# Side-chain replacements in a minibinder for an ABC-type polar-amino-acid transporter

The target is an ABC-type polar-amino-acid transporter.

Target sequence: MTRRNGEAVVRVENLHKSFGALEVLRGIDMEVHKGEVVVIFGRSGSGKSTLLRCVNFLEDPTSGLIEVAGVRLEGGHRTKGKREQVRQIRIKAGMVFQQFNLFPNMTVIGNVMEGPLTVKGIPEHDARANALELLAKVGLSDKADEYPIRLSGGQQQRVAIARALAMEPDVMLFDEPTSALDPELIGEVLTVMKSLATDLHMTMIVVTHEMGFAREVANRMVFFHEGVILEQGTPDEMINHTKYPETKKFFEAVL

Starting binder: SREAEHRELFEQIMGLSDQIFALIAELARRGEPEAARYRKAQEGFLAQGHDLKAQGPHAISQLYLLKFLLFQVRDAHQHKLQ

Folding the sequences together gives this model.
């Protein structure tokens, strides 16, 4: 097992992201180590989702450095060597979005198999066998041949986790995975996410306001405010001993 | 605005789809045995993009997912051609 100190799975250095004149990320520095669970929180528009989308190059950073699982590159443009590095990062960083993570015209198992078949070139028999195993891990073996319309939002999110896992990522990125769910469905998704953290020791960056989840599995919590990291620490430090009034005000609005 | 973000995402997806179809055609010309399956899958993604466009800003999250998958597909096909 790689020593925690000295090797990060995700490294972000002085990261900036602008959309025209609007600077959304204003110099982010962050490291996430193997097996670490980092929970990010903050108000809508603070830059949380933009950071996640930059980490996997869904959005191209304006400037700064990104490293994912040993693959390093600077934001701002593509060069001939950079295309392979971007390709590797996108394979190594899986992502689960807030809602509707499934293609409705594919079965559940088809959704899980699509990346392995098309992106990784895995033979159909092997992709299917692995997809069935992953569906079992998220408790949905009996839904493999169903279409997403037959699933609850919680079931859809658990299939989305299986789909992301099928690509064998080095880090999982979660962008408010439960925020659009009815309250009774949140627990089943959080239970799967907890098992990724505790049983698979998955490296995870989670944008969420589920403080119970953060307290239980997070190694570190990070508060985003107006395009910067304002404060970070252990869950106890952040929830009970906040240093900034902005952080305290956020918890008062959420809790 | 969410409407502007939705429109911009859709336009990016259409551009990616065009690039991917061109890459699949080149793979087919080079004898890639999976080219027909890649084309059928891409036709499905294109149809999904149009459905998500019609749904309006409620589908922004799905458009980001589609964009991410199309990036991965384009990158993989470009890599195969190197």
């Amino acid at each position: 097992m790689t020593r925690r100190n000295g090797e990060a799975v995700v490294r972000v250095e002085n990261l900036h992201k602008s959309f025209g004149a609007l600077e959304v990320l204003r110099g982010i520095d962050m490291e996430v180590h193997k097996g670490e669970v980092v929970v990010i929180f903050g108000r809508s528009g603070s830059g949380k989702s933009t950071l996640l989308r930059c980490v996997n190059f869904l959005e191209d950073p304006t400037s700064g450095l990104i490293e994912v699982a040993g693959v390093r590159l600077e934001g701002g443009h593509r060069t001939k060597g950079k295309r392979e590095q971007v390709r590797q990062i996108r394979i190594k960083a899986g992502m689960v979005f807030q809602q509707f993570n499934l293609f409705p015209n594919m079965t559940v198992i088809g959704n899980v198999m699509e990346g392995p078949l098309t992106v990784k070139g895995i033979p159909e028999h092997d992709a299917r066998a692995n997809a069935l195993e992953l569906l079992a891990k998220v408790g949905l073996s009996d839904k493999a041949d169903e279409y997403p319309i037959r699933l609850s939002g919680g079931q859809q999110q658990r299939v989305a986790i299986a789909r992301a896992l099928a690509m064998e990522p080095d880090v999982m990125l979660f962008d408010e995975p439960t925020s659009a769910l009815d309250p009774e469905l949140i627990g089943e998704v959080l239970t799967v996410m907890k098992s990724l953290a505790t049983d698979l020791h998955m490296t995870m960056i989670v944008v969420t306001h589920e403080m119970g989840f953060a307290r239980e599995v997070a190694n570190r919590m990070v508060f985003f405010h107006e395009g910067v990291i304002l404060e970070q620490g252990t869950p106890d430090e952040m929830i009970n001993h906040t240093k900034y009034p902005e952080t305290k005000k956020f918890f008062e609005a959420v809790l | 605005s969410r409407e502007a973000e939705h429109r911009e995402l859709f336009e990016q997806i259409m551009g990616l789809s065009d690039q991917i179809f061109a890459l699949i055609a080149e793979l087919a010309r080079r004898g890639e045995p999976e080219a027909a399956r890649y084309r059928k899958a891409q036709e499905g993604f294109l149809a999904q993009g149009h459905d998500l466009k019609a749904q309006g800003p409620h589908a922004i999250s799905q458009l980001y997912l589609l964009k991410f998958l199309l990036f991965q597909v384009r990158d993989a096909h470009q890599h195969k051609l190197q």

All structures and binding changes here come from a model's prediction for each variant, not from measurement.

## Round 1: arginine 37 to valine

Changing arginine 37 to valine, in the binder's second helix, is predicted to weaken binding. The arginine hydrogen-bonds to target Thr118 and the backbone of Leu117, whereas the short, nonpolar valine finds no lasting partner. The binder also shifts, so the cost may reflect both the missing bonds and the altered fit. The starting sequence remains the working design.

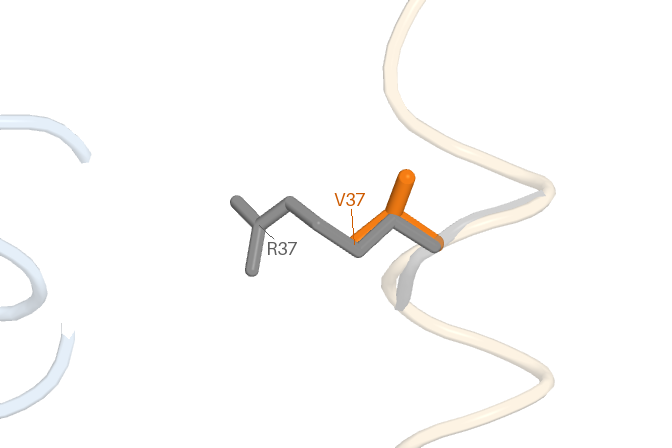
Arginine 37 to valine, with the old binder overlaid on the new pose: old side chain gray, new one orange, and no target residues (blue elsewhere) near enough to draw. Only one of the repeated predictions is pictured each time, with dashes for its possible hydrogen bonds; the description keeps to bonds found in a majority of the models.

## Round 2: lysine 67 to tyrosine

In the third helix, lysine 67 to tyrosine is predicted to weaken binding greatly. The lysine forms a salt bridge with target Glu59 and a hydrogen bond to the backbone of Leu58. Tyrosine still touches Leu58 but makes neither polar interaction, suggesting that this loop suits a flexible, positively charged partner. Lys67 stays.

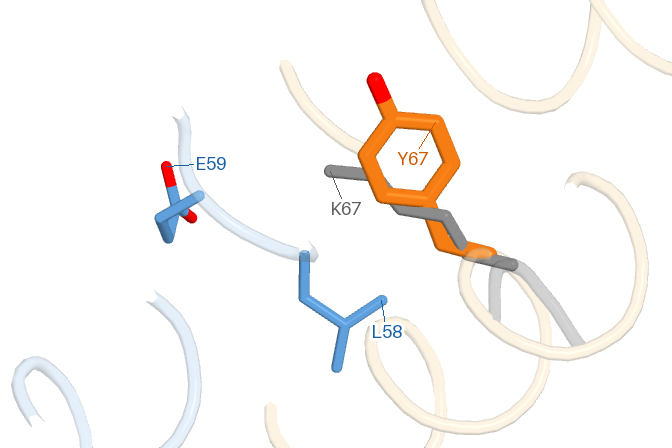
Lysine 67 to tyrosine, beside target Leu58 and Glu59.

## Round 3: phenylalanine 71 to tryptophan

With phenylalanine 71 changed to tryptophan, the design is predicted to bind much more weakly. Both rings reach from the third helix to target Leu58 and Arg90, and tryptophan also meets Phe57. Farther along, binder His79 loses its hydrogen bond to target Glu84. The larger ring may be hard to accommodate, and it is not kept.

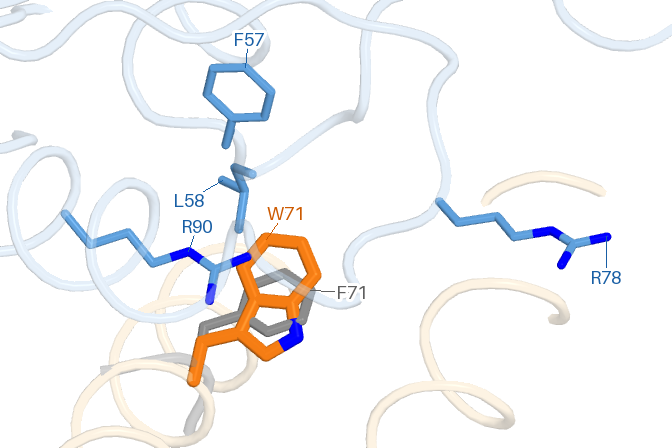
Phenylalanine 71 to tryptophan, with target Phe57, Leu58, Arg78 and Arg90.

## Round 4: glutamine 62 to tryptophan

Glutamine 62 to tryptophan, near the start of the third helix, is predicted to weaken binding sharply. Either residue rests against target Phe100, but with tryptophan the binder moves, gaining some contacts while giving up others with target Phe103, Glu114 and Arg163. The added bulk plausibly disturbs the wider fit. The working design keeps glutamine.

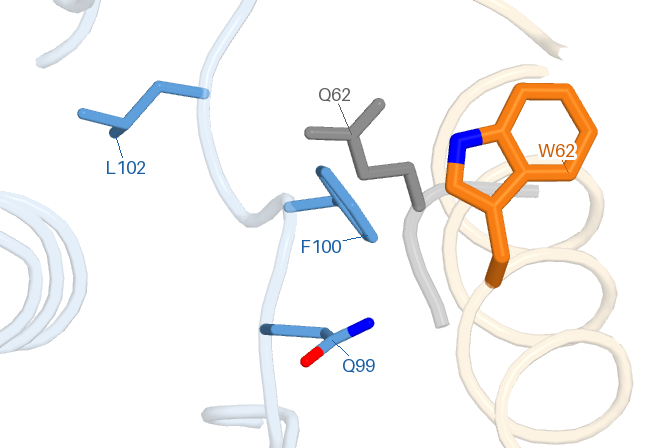
Glutamine 62 to tryptophan, near target Gln99, Phe100 and Leu102.

## Round 5: phenylalanine 71 to leucine

The phenylalanine 71 to leucine variant is predicted to bind much more tightly. Leucine preserves the contacts with target Leu58 and Arg90, and binder Gln62 now touches target Asn101. Binder Arg74 also leaves the vicinity of the like-charged target Arg78, but that happens with tryptophan 71 too. A likelier explanation is that a smaller hydrophobic side chain fits this spot better. Leu71 joins the working design.

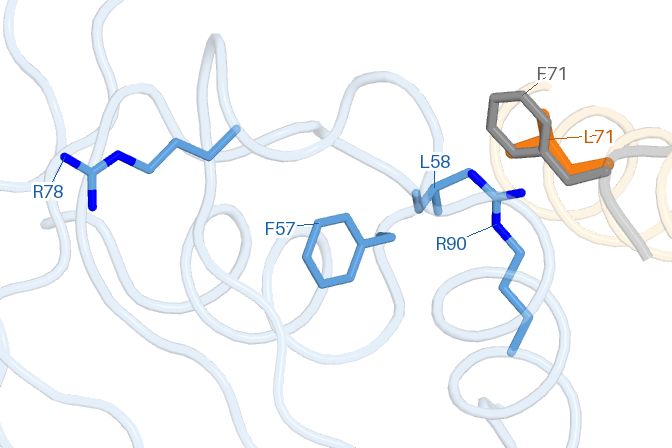
Phenylalanine 71 to leucine, with target Phe57, Leu58, Arg78 and Arg90.

## Round 6: leucine 65 to serine

Leucine 65 to serine, in the third helix, is predicted to weaken binding. Leucine lies against target Phe97, Asn101 and Arg163; serine touches Phe97 and Phe100 and hydrogen-bonds to the backbone of Gln99. The binder repositions, and its Arg37 loses a hydrogen bond to target Thr118 while its Tyr38 loses contact with the same residue. That rearrangement may matter more than the local exchange. The replacement is set aside.

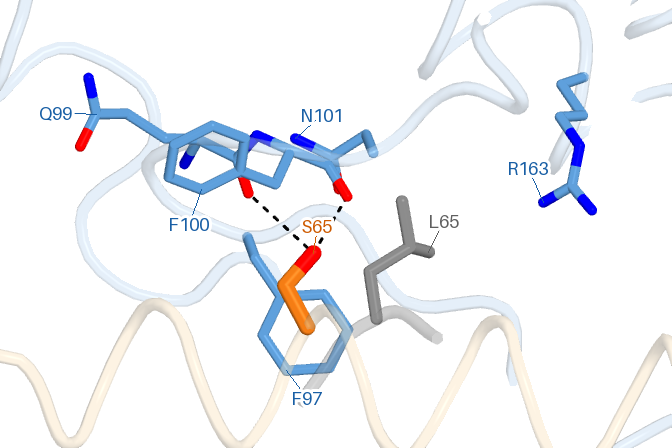
Leucine 65 to serine, among target Phe97, Gln99, Phe100, Asn101 and Arg163.

## Round 7: leucine 69 to histidine

Changing leucine 69 to histidine, midway along the third helix, is predicted to strengthen binding. Leucine contacts only target Phe103. Histidine keeps that contact and also reaches target Glu114, forming a hydrogen bond. A ring with polar nitrogens seems well matched to a spot where aromatic and acidic residues meet. His69 is carried forward with Leu71.

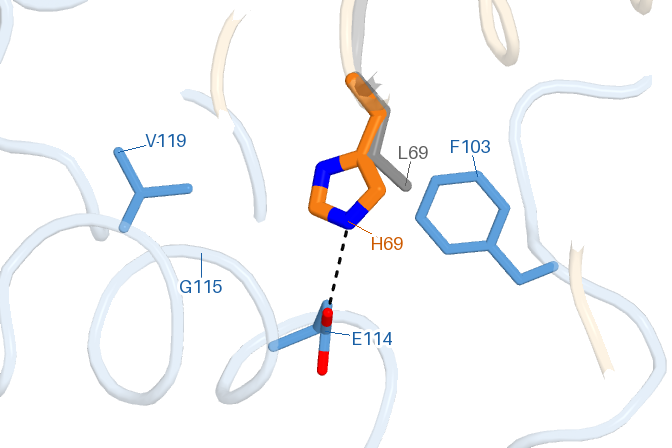
Leucine 69 to histidine, with target Phe103, Glu114, Gly115 and Val119.

## Round 8: arginine 74 to serine

With arginine 74 changed to serine in the third helix, the design is predicted to bind far more weakly. The arginine sits near target Arg90, and serine makes no stable contact, so one might expect relief from charge repulsion. Those local contacts do not explain the result. Elsewhere, binder Arg37 and Tyr38 trade their contacts at target Leu117 and Thr118 for Met106 and Glu114, which may contribute. Arg74 stays.

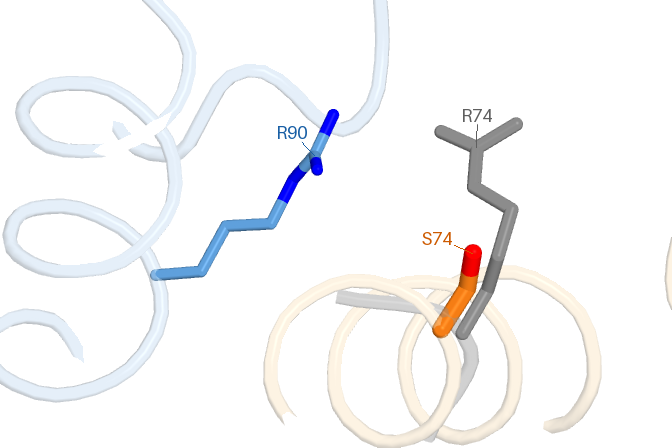
Arginine 74 to serine, beside target Arg90.

## Round 9: histidine 79 to lysine

Histidine 79 to lysine, near the binder's C-terminus, leaves predicted binding about the same. Histidine hydrogen-bonds to target Glu84 and leans against Arg87. Lysine makes a salt bridge with Glu84 but also brings its positive charge close to Arg87, so attraction and repulsion may cancel. The working design is unchanged.

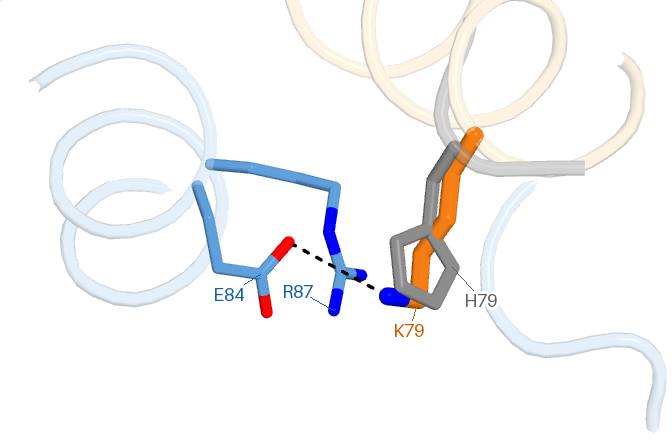
Histidine 79 to lysine, with target Glu84 and Arg87.

## Round 10: alanine 76 to methionine

Alanine 76 to methionine, in the third helix, is predicted to weaken binding substantially. Both residues touch target Val119, so the longer chain gains no new partner. Meanwhile, binder Arg37 loses contact with target Leu117, and binder Lys80 loses its hydrogen bond to the backbone of target Thr118. Methionine may unsettle this patch while offering little in return, and it is dropped.

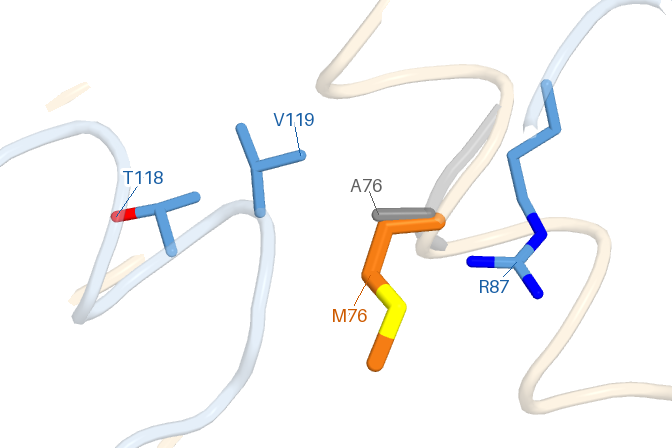
Alanine 76 to methionine, near target Arg87, Thr118 and Val119.

## Round 11: histidine 79 to tyrosine

The histidine 79 to tyrosine variant is predicted to bind about as tightly as the working design. Tyrosine lies against target Glu84 and Arg87 without histidine's hydrogen bond to the glutamate. That bond therefore appears dispensable, at least when a larger ring covers the area. His79 is retained.

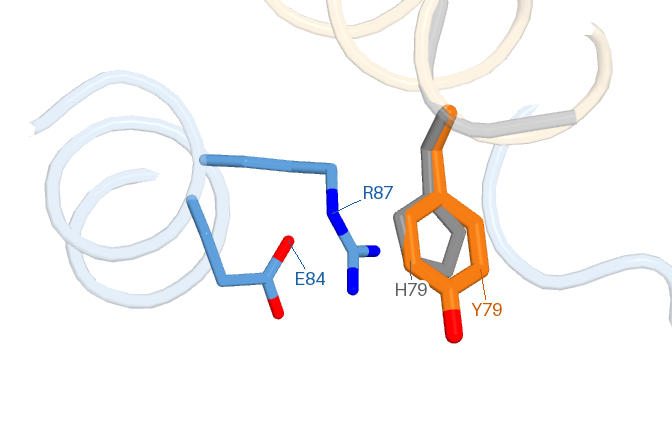
Histidine 79 to tyrosine, with target Glu84 and Arg87.

## Round 12: leucine 65 to serine

Leucine 65 to serine, now made in the design containing His69, is predicted to strengthen binding. Serine keeps leucine's contacts with target Phe97 and Asn101 and gives up those with Phe103 and Arg163. Binder Gln48 gains hydrogen bonds to target Asn101 and the backbone of Leu102, and binder Ser61 meets target Gln99.

The only sequence difference from round 6 is His69. Its bond to target Glu114 may steady the binder, allowing a smaller residue at 65 to make room for these contacts without the earlier shift. Ser65 enters the working design.

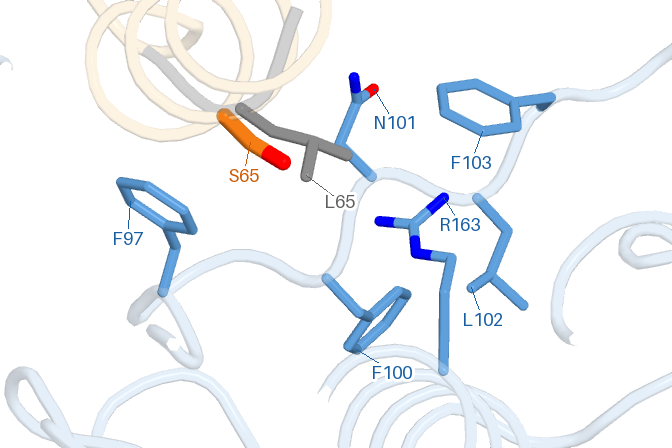
Leucine 65 to serine, among target Phe97, Phe100, Asn101, Leu102, Phe103 and Arg163.

## Round 13: alanine 76 to glutamate

Changing alanine 76 to glutamate makes little difference to predicted binding. As with methionine, contact with target Val119 persists and binder Lys80 loses its bond to the target backbone. Glutamate, however, adds a salt bridge with target Arg87, which may repay the cost of a longer side chain. Alanine stays.

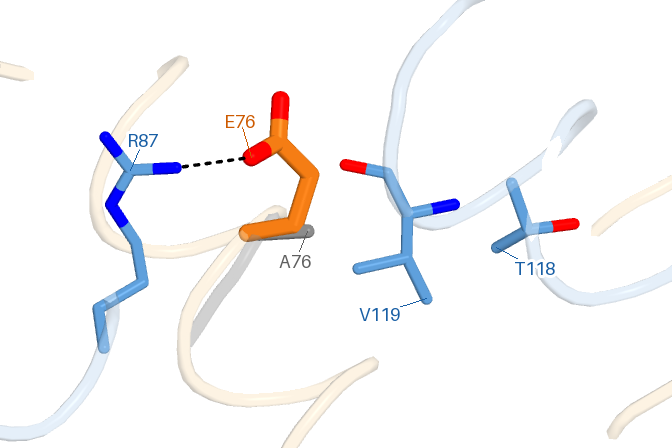
Alanine 76 to glutamate, near target Arg87, Thr118 and Val119.

## Round 14: alanine 41 to glycine

Alanine 41 to glycine, in the second helix, is predicted to leave binding essentially unchanged. Alanine's methyl group only grazes target Met106, and glycine has no consistent contact, so there is probably little to lose. The replacement is not carried forward.

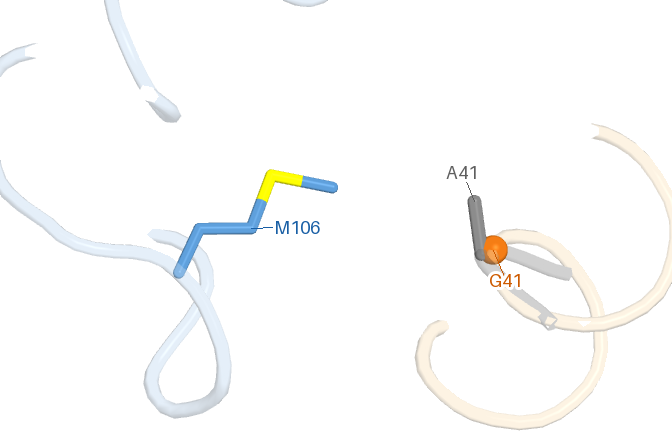
Alanine 41 to glycine, beside target Met106.

## Round 15: phenylalanine 45 to histidine

With phenylalanine 45 changed to histidine in the second helix, predicted binding holds roughly steady. Phenylalanine spans target Phe103, Met106 and Glu114, while histidine touches only Phe103. Binder His69 also loses its hydrogen bond to target Glu114. The contacts do not explain why these losses are tolerated, and they caution against crediting His69's benefit to that bond alone. Phe45 remains.

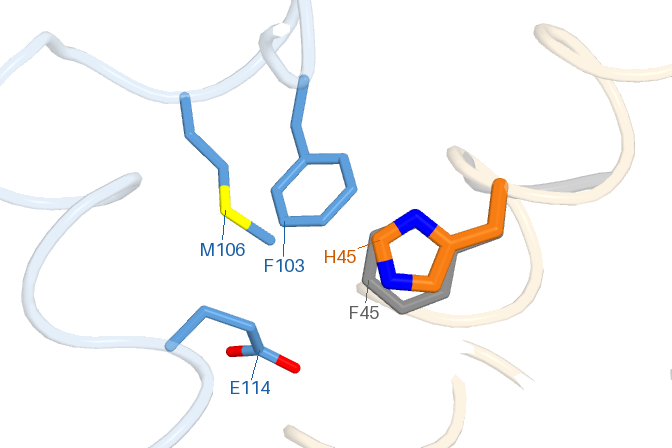
Phenylalanine 45 to histidine, with target Phe103, Met106 and Glu114.

## The resulting design

The best design overall combines phenylalanine 71 to leucine, leucine 69 to histidine and leucine 65 to serine. It is predicted to bind much more tightly than the start, and its interface is modelled with confidence.

Final binder: SREAEHRELFEQIMGLSDQIFALIAELARRGEPEAARYRKAQEGFLAQGHDLKAQGPHAISQLYSLKFHLLQVRDAHQHKLQ

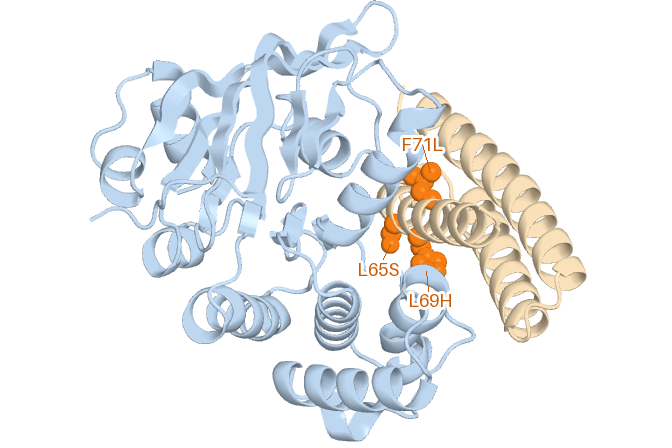
The whole final complex, with the target pale blue, the binder pale orange and side chains that differ from the start as orange spheres.

## What this target wants from a binder

The predictions favor an interface carried mainly by the binder's third helix. Around target Leu58, they prefer a positively charged lysine at binder position 67 and a modest hydrophobic residue, leucine, at 71. Binder Tyr64 and Phe68 add aromatic contacts there, and binder Asp75 pairs with target Arg90, although these positions are not varied.

Opposite target Phe103 and Glu114, the model favors histidine's polar ring at binder position 69, with a small serine at 65 only once that histidine is present. It also favors keeping binder Arg37, whose long, polar side chain reaches target Thr118, and binder Arg74, despite the like charge nearby. Binder positions 41, 45 and 79 tolerate the replacements tried.

The predictions mostly discourage extra bulk on the binder: tryptophan at 62 or 71, tyrosine at 67 and methionine at 76. They favor side chains that fit the space and preserve the surrounding polar contacts, with each replacement judged alongside the residues already in place.